# Design review: a minibinder against a Poribacteria HicA toxin

The target was an addiction module toxin of the HicA family from Poribacteria bacterium.

Target sequence, possibly one domain of the protein: MAISSREVIKRLRKEKWMLVHVVGSYHHYKHPNKPGRVTVPHPKKDLRRQTLLSICRQAGWNGWDPNWRKRKKSTRGVLCIGITLL

Starting 91-residue minibinder: SDEEIEREIKRIYERARRAGGEYEEAGADFARRKVRELLEEFGEDPDDVFIELTEAIVRALERLGIRDEAVRDALNMAILEALEEAEAEAQ

Predicted structure:
Amino acid sequence: MAISSREVIKRLRKEKWMLVHVVGSYHHYKHPNKPGRVTVPHPKKDLRRQTLLSICRQAGWNGWDPNWRKRKKSTRGVLCIGITLL
Amino acid sequence: SDEEIEREIKRIYERARRAGGEYEEAGADFARRKVRELLEEFGEDPDDVFIELTEAIVRALERLGIRDEAVRDALNMAILEALEEAEAEAQ
Repeated sequence: MAISSREVIKRLRKEKWMLVHVVGSYHHYKHPNKPGRVTVPHPKKDLRRQTLLSICRQAGWNGWDPNWRKRKKSTRGVLCIGITLL
Repeated sequence: SDEEIEREIKRIYERARRAGGEYEEAGADFARRKVRELLEEFGEDPDDVFIELTEAIVRALERLGIRDEAVRDALNMAILEALEEAEAEAQ
């Protein structure tokens, strides 16, 4: 399952990371409320696993979640399985 | 279009300098207009707009010698906000 730099940057945008530098292919992002930077090589259609894991560590993600867009809205409270059976 | 973006940023920066450094409003207006243009007139994907426009802005500021982080951050924040507004309107 190939993860592109575009997909990574898409998540960074949704989490409010801002581009601050570009050096060669390396795009450096900062978050206004978090320390540190996330460095993403772009464009890359297929990020190496080690590169992807490094990006995740920099961004504070626990590995790459391929379903990062779908999480949290419905699974915890509203669609608790017990409630839907009522 | 990188050349157009650089030209507009230069104009905004020079006018704001004469007026005492009021970059945030003019930069936000530019970001909103450009985001709407790319999304609506050119039909670009919001994620491509984010990538392309933020790259163009960073490059333009570097070429113009503008090193003020507040200017860069204001433009970037305006782009994020404009994209969020456009996505909310589509829902």

All structures and outcomes here were computed, not measured, with each effect judged by comparing predicted interfaces.

## Step 1: D47S/F50I/D73S

On this prediction, D47S/F50I/D73S would make binding much weaker than in the starting design, the first template. Binder D47 had formed salt bridges with target K10 and R13, F50 had packed against target I9, R13 and Y29, and D73 had rested on target M18. The variant could not be placed reliably, so its contacts were unknown. Losing two acids and an aromatic ring plausibly cost both charge pairing and packing.

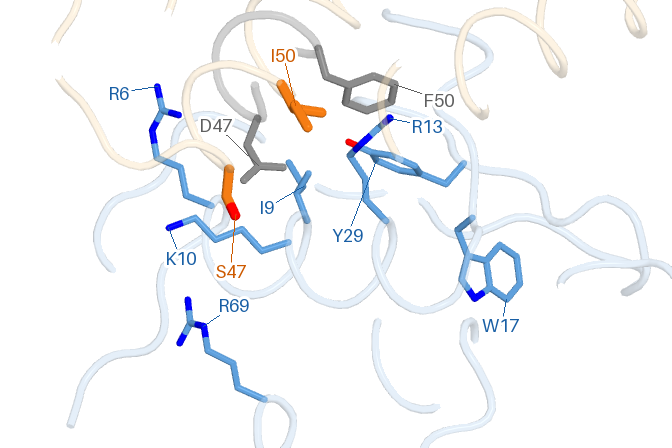
Binder F50I and D47S near target I9, K10, R13 and Y29, with old side chains gray, new ones orange and target residues blue. Dashes in these pictures mark polar contacts in a single prediction; the text counts only contacts that most of the models share.

## Step 2: R72H/D73N

R72H/D73N likely disfavored complex formation, and by a wide margin. In the template, these neighbors on binder helix 4 lay against a target strand, R72 on V20 and D73 on M18. No dependable pose emerged for the variant. Histidine has less reach than arginine and asparagine lacks aspartate's charge, but either change could have been responsible.

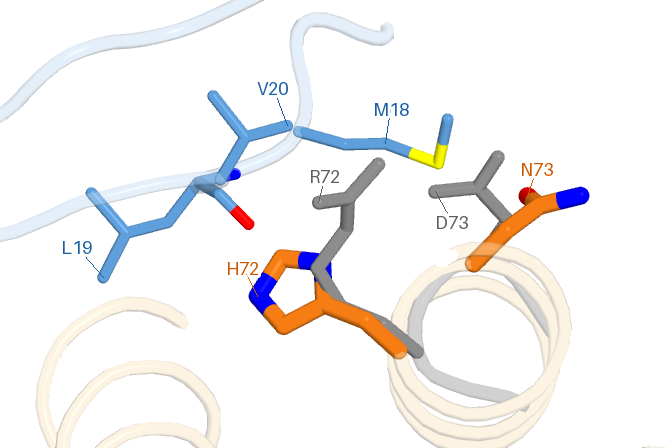
Binder R72H and D73N laid onto the template's pose, beside target M18, L19 and V20.

## Step 3: D48N/M77K/L83Y

The predicted binding outcome for D48N/M77K/L83Y, against the template, was a large loss. Binder N48 still touched target R6 but lacked the aspartate's salt bridge. Binder K77 only grazed target M18, while Y83 packed on target R13, which leucine had merely brushed.

Elsewhere, binder I51 gained target R6 and V58 gained target H21, but D45 lost its bridge to target R6 and F50 left target I9 and Y29. The new packing apparently could not make up for both R6 bridges and the phenylalanine's hydrophobic contacts.

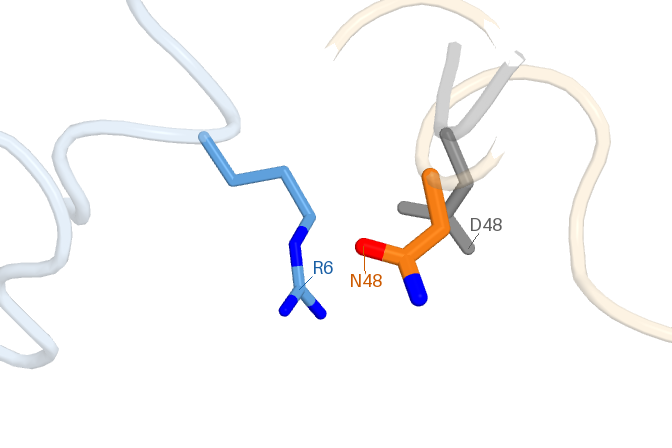
Binder D48N beside target R6.

## Step 4: D48K/F50L

What D48K/F50L did to modelled binding was weaken it sharply, leaving no trustworthy pose. Binder D48K put a positive charge where an acid had paired with target R6, which could have caused repulsion. F50L removed the ring that had lain against target I9, R13 and Y29. The two effects could not be separated.

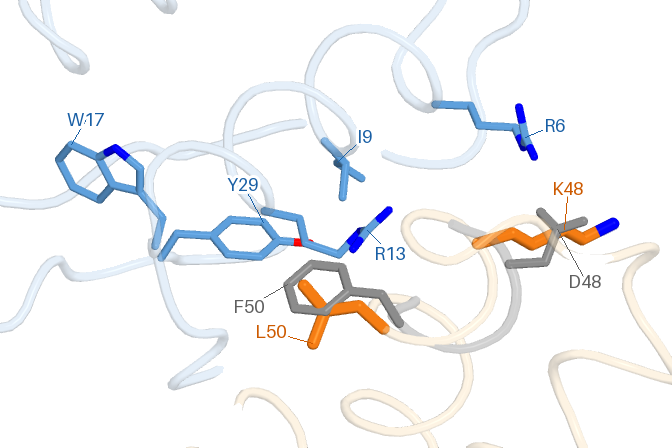
Binder D48K and F50L laid onto the template's pose, near target R6, I9, R13 and Y29.

## Step 5: I51A/V58M

Predicted affinity for I51A/V58M was severely compromised. Binder I51 had packed against target I9 and H42, and V58 against target L19. The variant's placement was too uncertain to read contacts from. Alanine may have left a gap in the hydrophobic surface of binder helix 3, or the longer methionine may have fitted poorly where valine had sat.

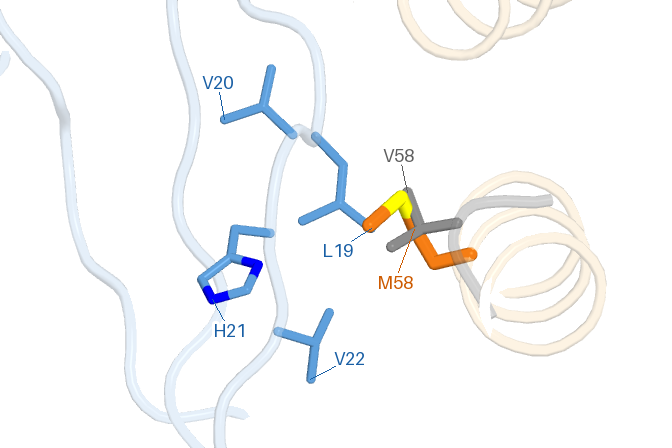
Binder V58M beside target L19, V20, H21 and V22.

## Step 6: E55Y/E84W

Checked in silico, E55Y/E84W looked like a binder downgrade. Binder Y55 packed on target V22 and H27 but gave up the glutamate's hydrogen bond to H27. Binder W84 lay against target K16 where E84 had made a salt bridge. Binder M77 gained target M18 and P32, while D47 lost its bridge to target K10. Aromatic bulk seemed a poor exchange for these polar pairings, and the starting design remained the template.

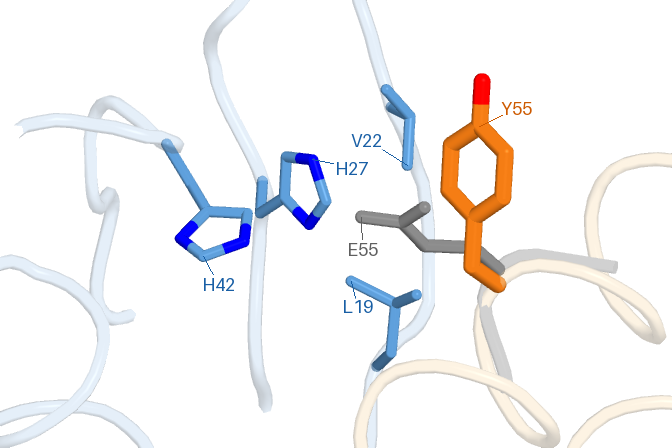
Binder E55Y among target L19, V22, H27 and H42.

## Step 7: P46V/V71I

On this prediction, P46V/V71I would make binding stronger, and the variant became the template. Binder position 46 only brushed target R13 before and after, and position 71 had no consistent target contact with either residue. The contacts did not explain the gain. Both substitutions lay in the helices that faced the target, so an effect on their shape or packing was possible.

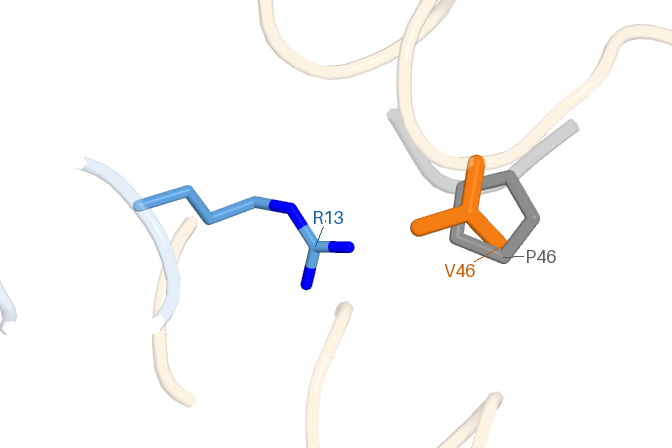
Binder P46V near target R13.

## Step 8: D45S/E55F/L80M

D45S/E55F/L80M likely disfavored complex formation strongly. Binder S45 lost the salt bridge to target R6. Binder F55, like the earlier tyrosine, packed on target V22 and H27 without a hydrogen bond, and M80 kept target K16 but let go of R13. Binder I51 traded target H42 for R6, and M77 replaced D73 against target M18. Two losses involving an aromatic residue at 55 suggested that the hydrogen bond mattered, although neither isolated it.

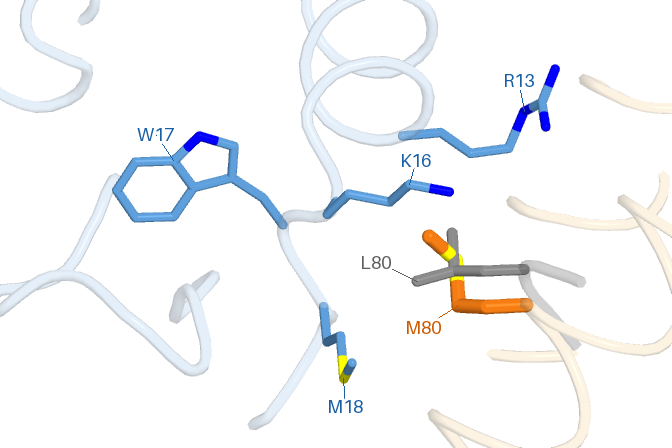
Binder L80M beside target R13, K16, W17 and M18.

## Step 9: F42E/E52S

Relative to the template, the computed binding outcome for F42E/E52S was a gain, and both substitutions were carried forward. Neither binder position 42, on helix 2, nor 52, on helix 3, held a lasting contact with the target before or after. The interface therefore offered no direct explanation.

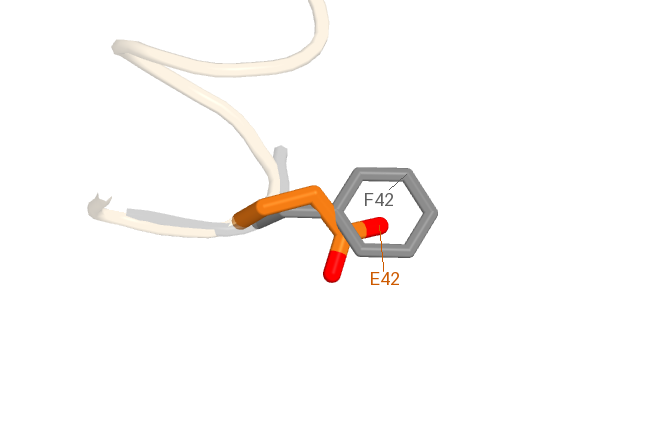
Binder F42E, with no target residue close enough to be drawn.

## Step 10: G27A/T54S/R72Q

What G27A/T54S/R72Q did to predicted binding was strengthen it, and all three entered the template. Binder Q72 kept the packing on target V20 and added a hydrogen bond to its backbone. Binder S54 stayed on target L19, and A27, on helix 2, made no regular target contact. Target M18 gained binder M77 and L80 as partners and lost D73.

A glutamine amide is well suited to bonding with exposed strand backbone. That made R72Q a plausible contributor, but it was never tested alone.

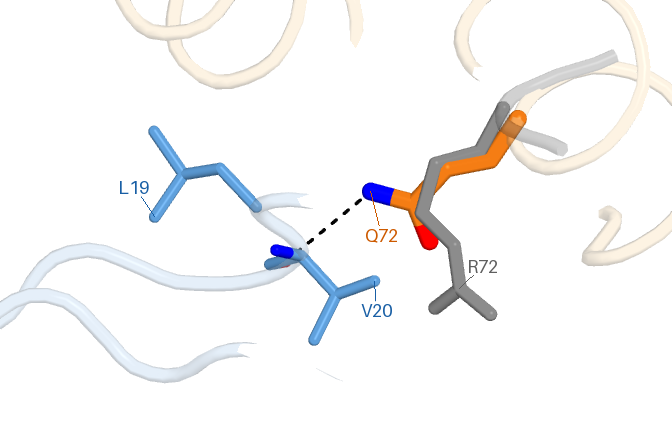
Binder R72Q beside target L19 and V20.

## Step 11: E69M/E84M/E87I

Expected affinity for E69M/E84M/E87I was badly compromised, with no reliable pose. On binder helix 4, E84 had bridged to target K16 and E87 to target R13 and K14, while E69 had only skimmed target K30. Hydrophobic replacements could not supply those charge pairs, which probably left this basic part of the target poorly matched.

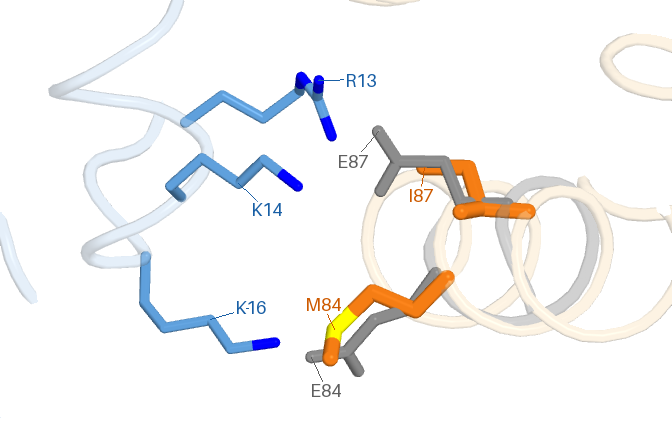
Binder E84M and E87I laid onto the template's pose, near target R13, K14 and K16.

## Step 12: L83Q/E84H

In silico, L83Q/E84H looked like a major downgrade, and the variant could not be positioned with confidence. Binder L83 had hardly touched target R13, whereas E84 had held a salt bridge to target K16. A third loss involving E84 pointed toward a need for its charge, though L83Q might also have disturbed the binder's own packing.

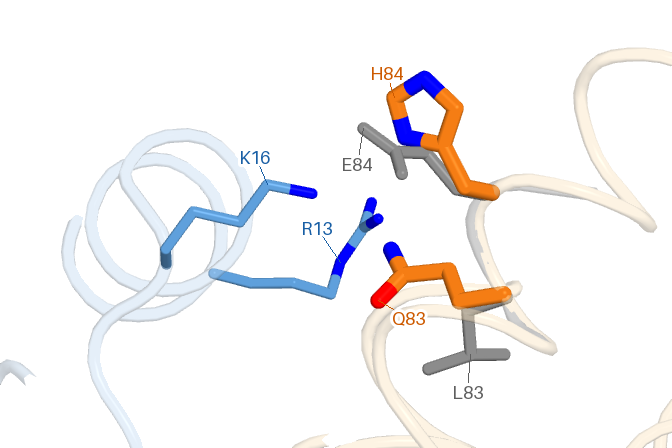
Binder L83Q and E84H laid onto the template's pose, near target R13 and K16.

## Step 13: D48E/E87M

On this prediction, D48E/E87M would make binding far weaker. Neither new residue kept a steady target contact, so the bridges from binder 48 to target R6 and from binder 87 to target R13 and K14 disappeared. The pose shifted, and binder L80 lost target R13. Conserving the charge at 48 was not enough here, whether because glutamate was too long or because E87M had displaced the binder.

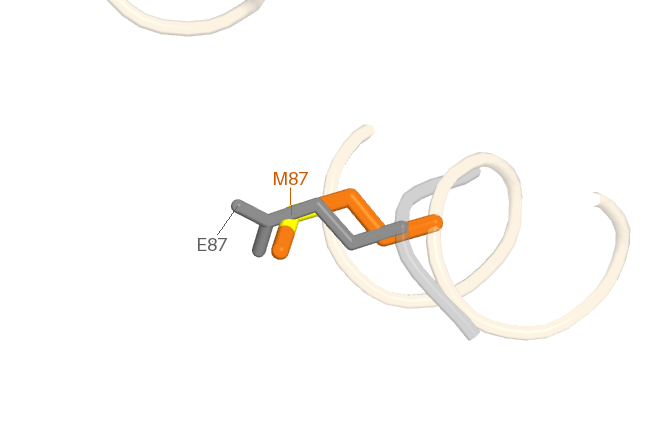
Binder E87M, with the template laid onto the new pose and no target residue near enough to be drawn.

## Step 14: D29E/D73T

D29E/D73T likely disfavored complex formation to a large degree. In this template, binder D73 formed a salt bridge with target K30. The variant took a different pose, in which T73 hydrogen-bonded to the backbone of target V22. Binder position 29 had no stable target contact in either design. The K30 bridge may have helped orient the binder, although a contribution from D29E could not be excluded.

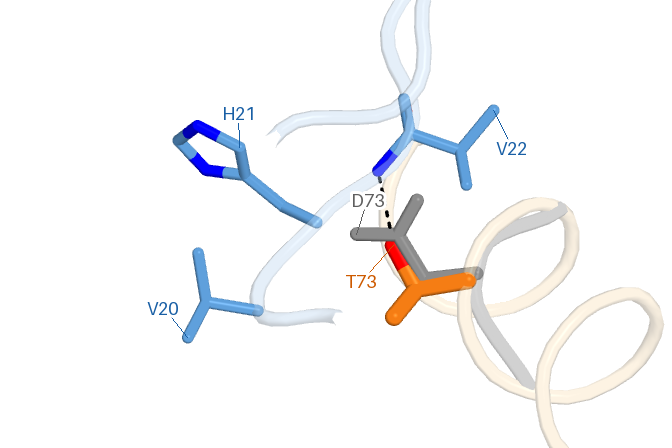
Binder D73T near target V20, H21 and V22, with the template laid onto the new pose.

## Step 15: D45Y/E87W

The modelled binding outcome for D45Y/E87W, compared with the template, was a heavy loss, and no credible pose remained. Binder D45, in a loop, had paired with target R6, and E87 with target R13 and K14. Smaller uncharged replacements at these positions had also accompanied losses, so missing charge seemed a likelier cause than aromatic bulk alone.

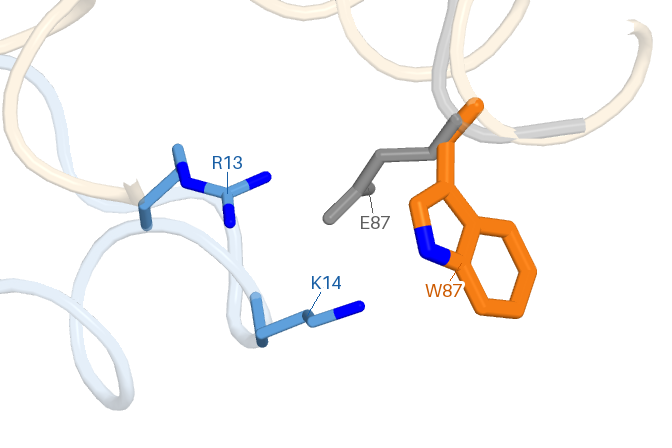
Binder E87W laid onto the template's pose, beside target R13 and K14.

## Step 16: E22G/F50W

What E22G/F50W did to computed binding was weaken it. Binder W50 retained target R13 and reached M18, but lost the phenylalanine's contacts with target I9 and Y29. Binder loop position 22 had no persistent target contact either way. The larger ring probably fitted this site less well, though glycine could also have loosened the loop.

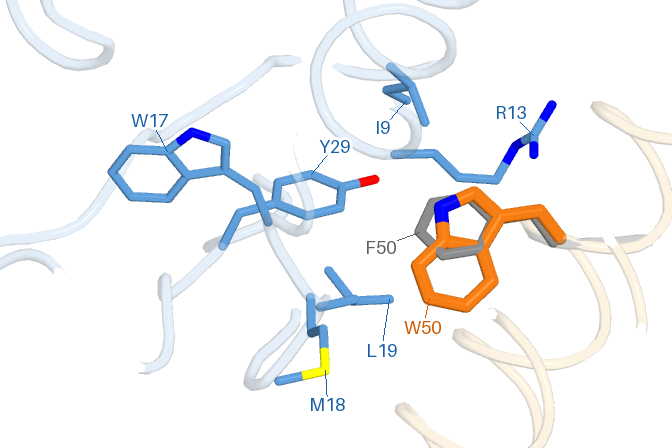
Binder F50W among target I9, R13, M18 and Y29.

## The final design

The best design was the template from step 10, carrying G27A/F42E/P46V/E52S/T54S/V71I/R72Q. It was predicted to bind far better than the starting design, and its interface was modelled with confidence.

Final sequence: SDEEIEREIKRIYERARRAGGEYEEAAADFARRKVRELLEEEGEDVDDVFISLSEAIVRALERLGIRDEAIQDALNMAILEALEEAEAEAQ

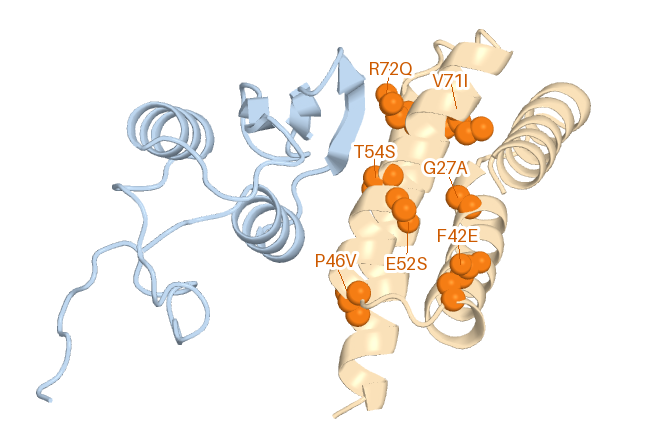
The final complex, with the target pale blue, the binder pale orange and side chains that differ from the start as orange spheres.

## What this target wants from a binder

The predictions favored acids facing the target's basic residues: binder D45 and D48 at target R6, D47 at K10 and R13, D73 at K30, E84 at K16, and E87 at R13 and K14. Every step that altered one of them lost ground, though always alongside other substitutions.

They also favored closely sized hydrophobic side chains: binder F50 on target I9, R13 and Y29, I51 on I9 and H42, V58 on L19 and V20, and M77 and L80 on M18. Along the target's strands, the preferred design used polar groups, with binder E55 hydrogen-bonding to target H27 and the amides of binder Q72 and N76 to the backbone of target V20 and L19, respectively. A small serine at binder 54 sufficed against target L19.

The predictions argued against neutralizing or reversing the interface acids, resizing F50, or placing aromatics at binder 55. They favored leaving the salt bridges and main packing intact while varying peripheral positions and offering the target's strand backbone an additional hydrogen bond.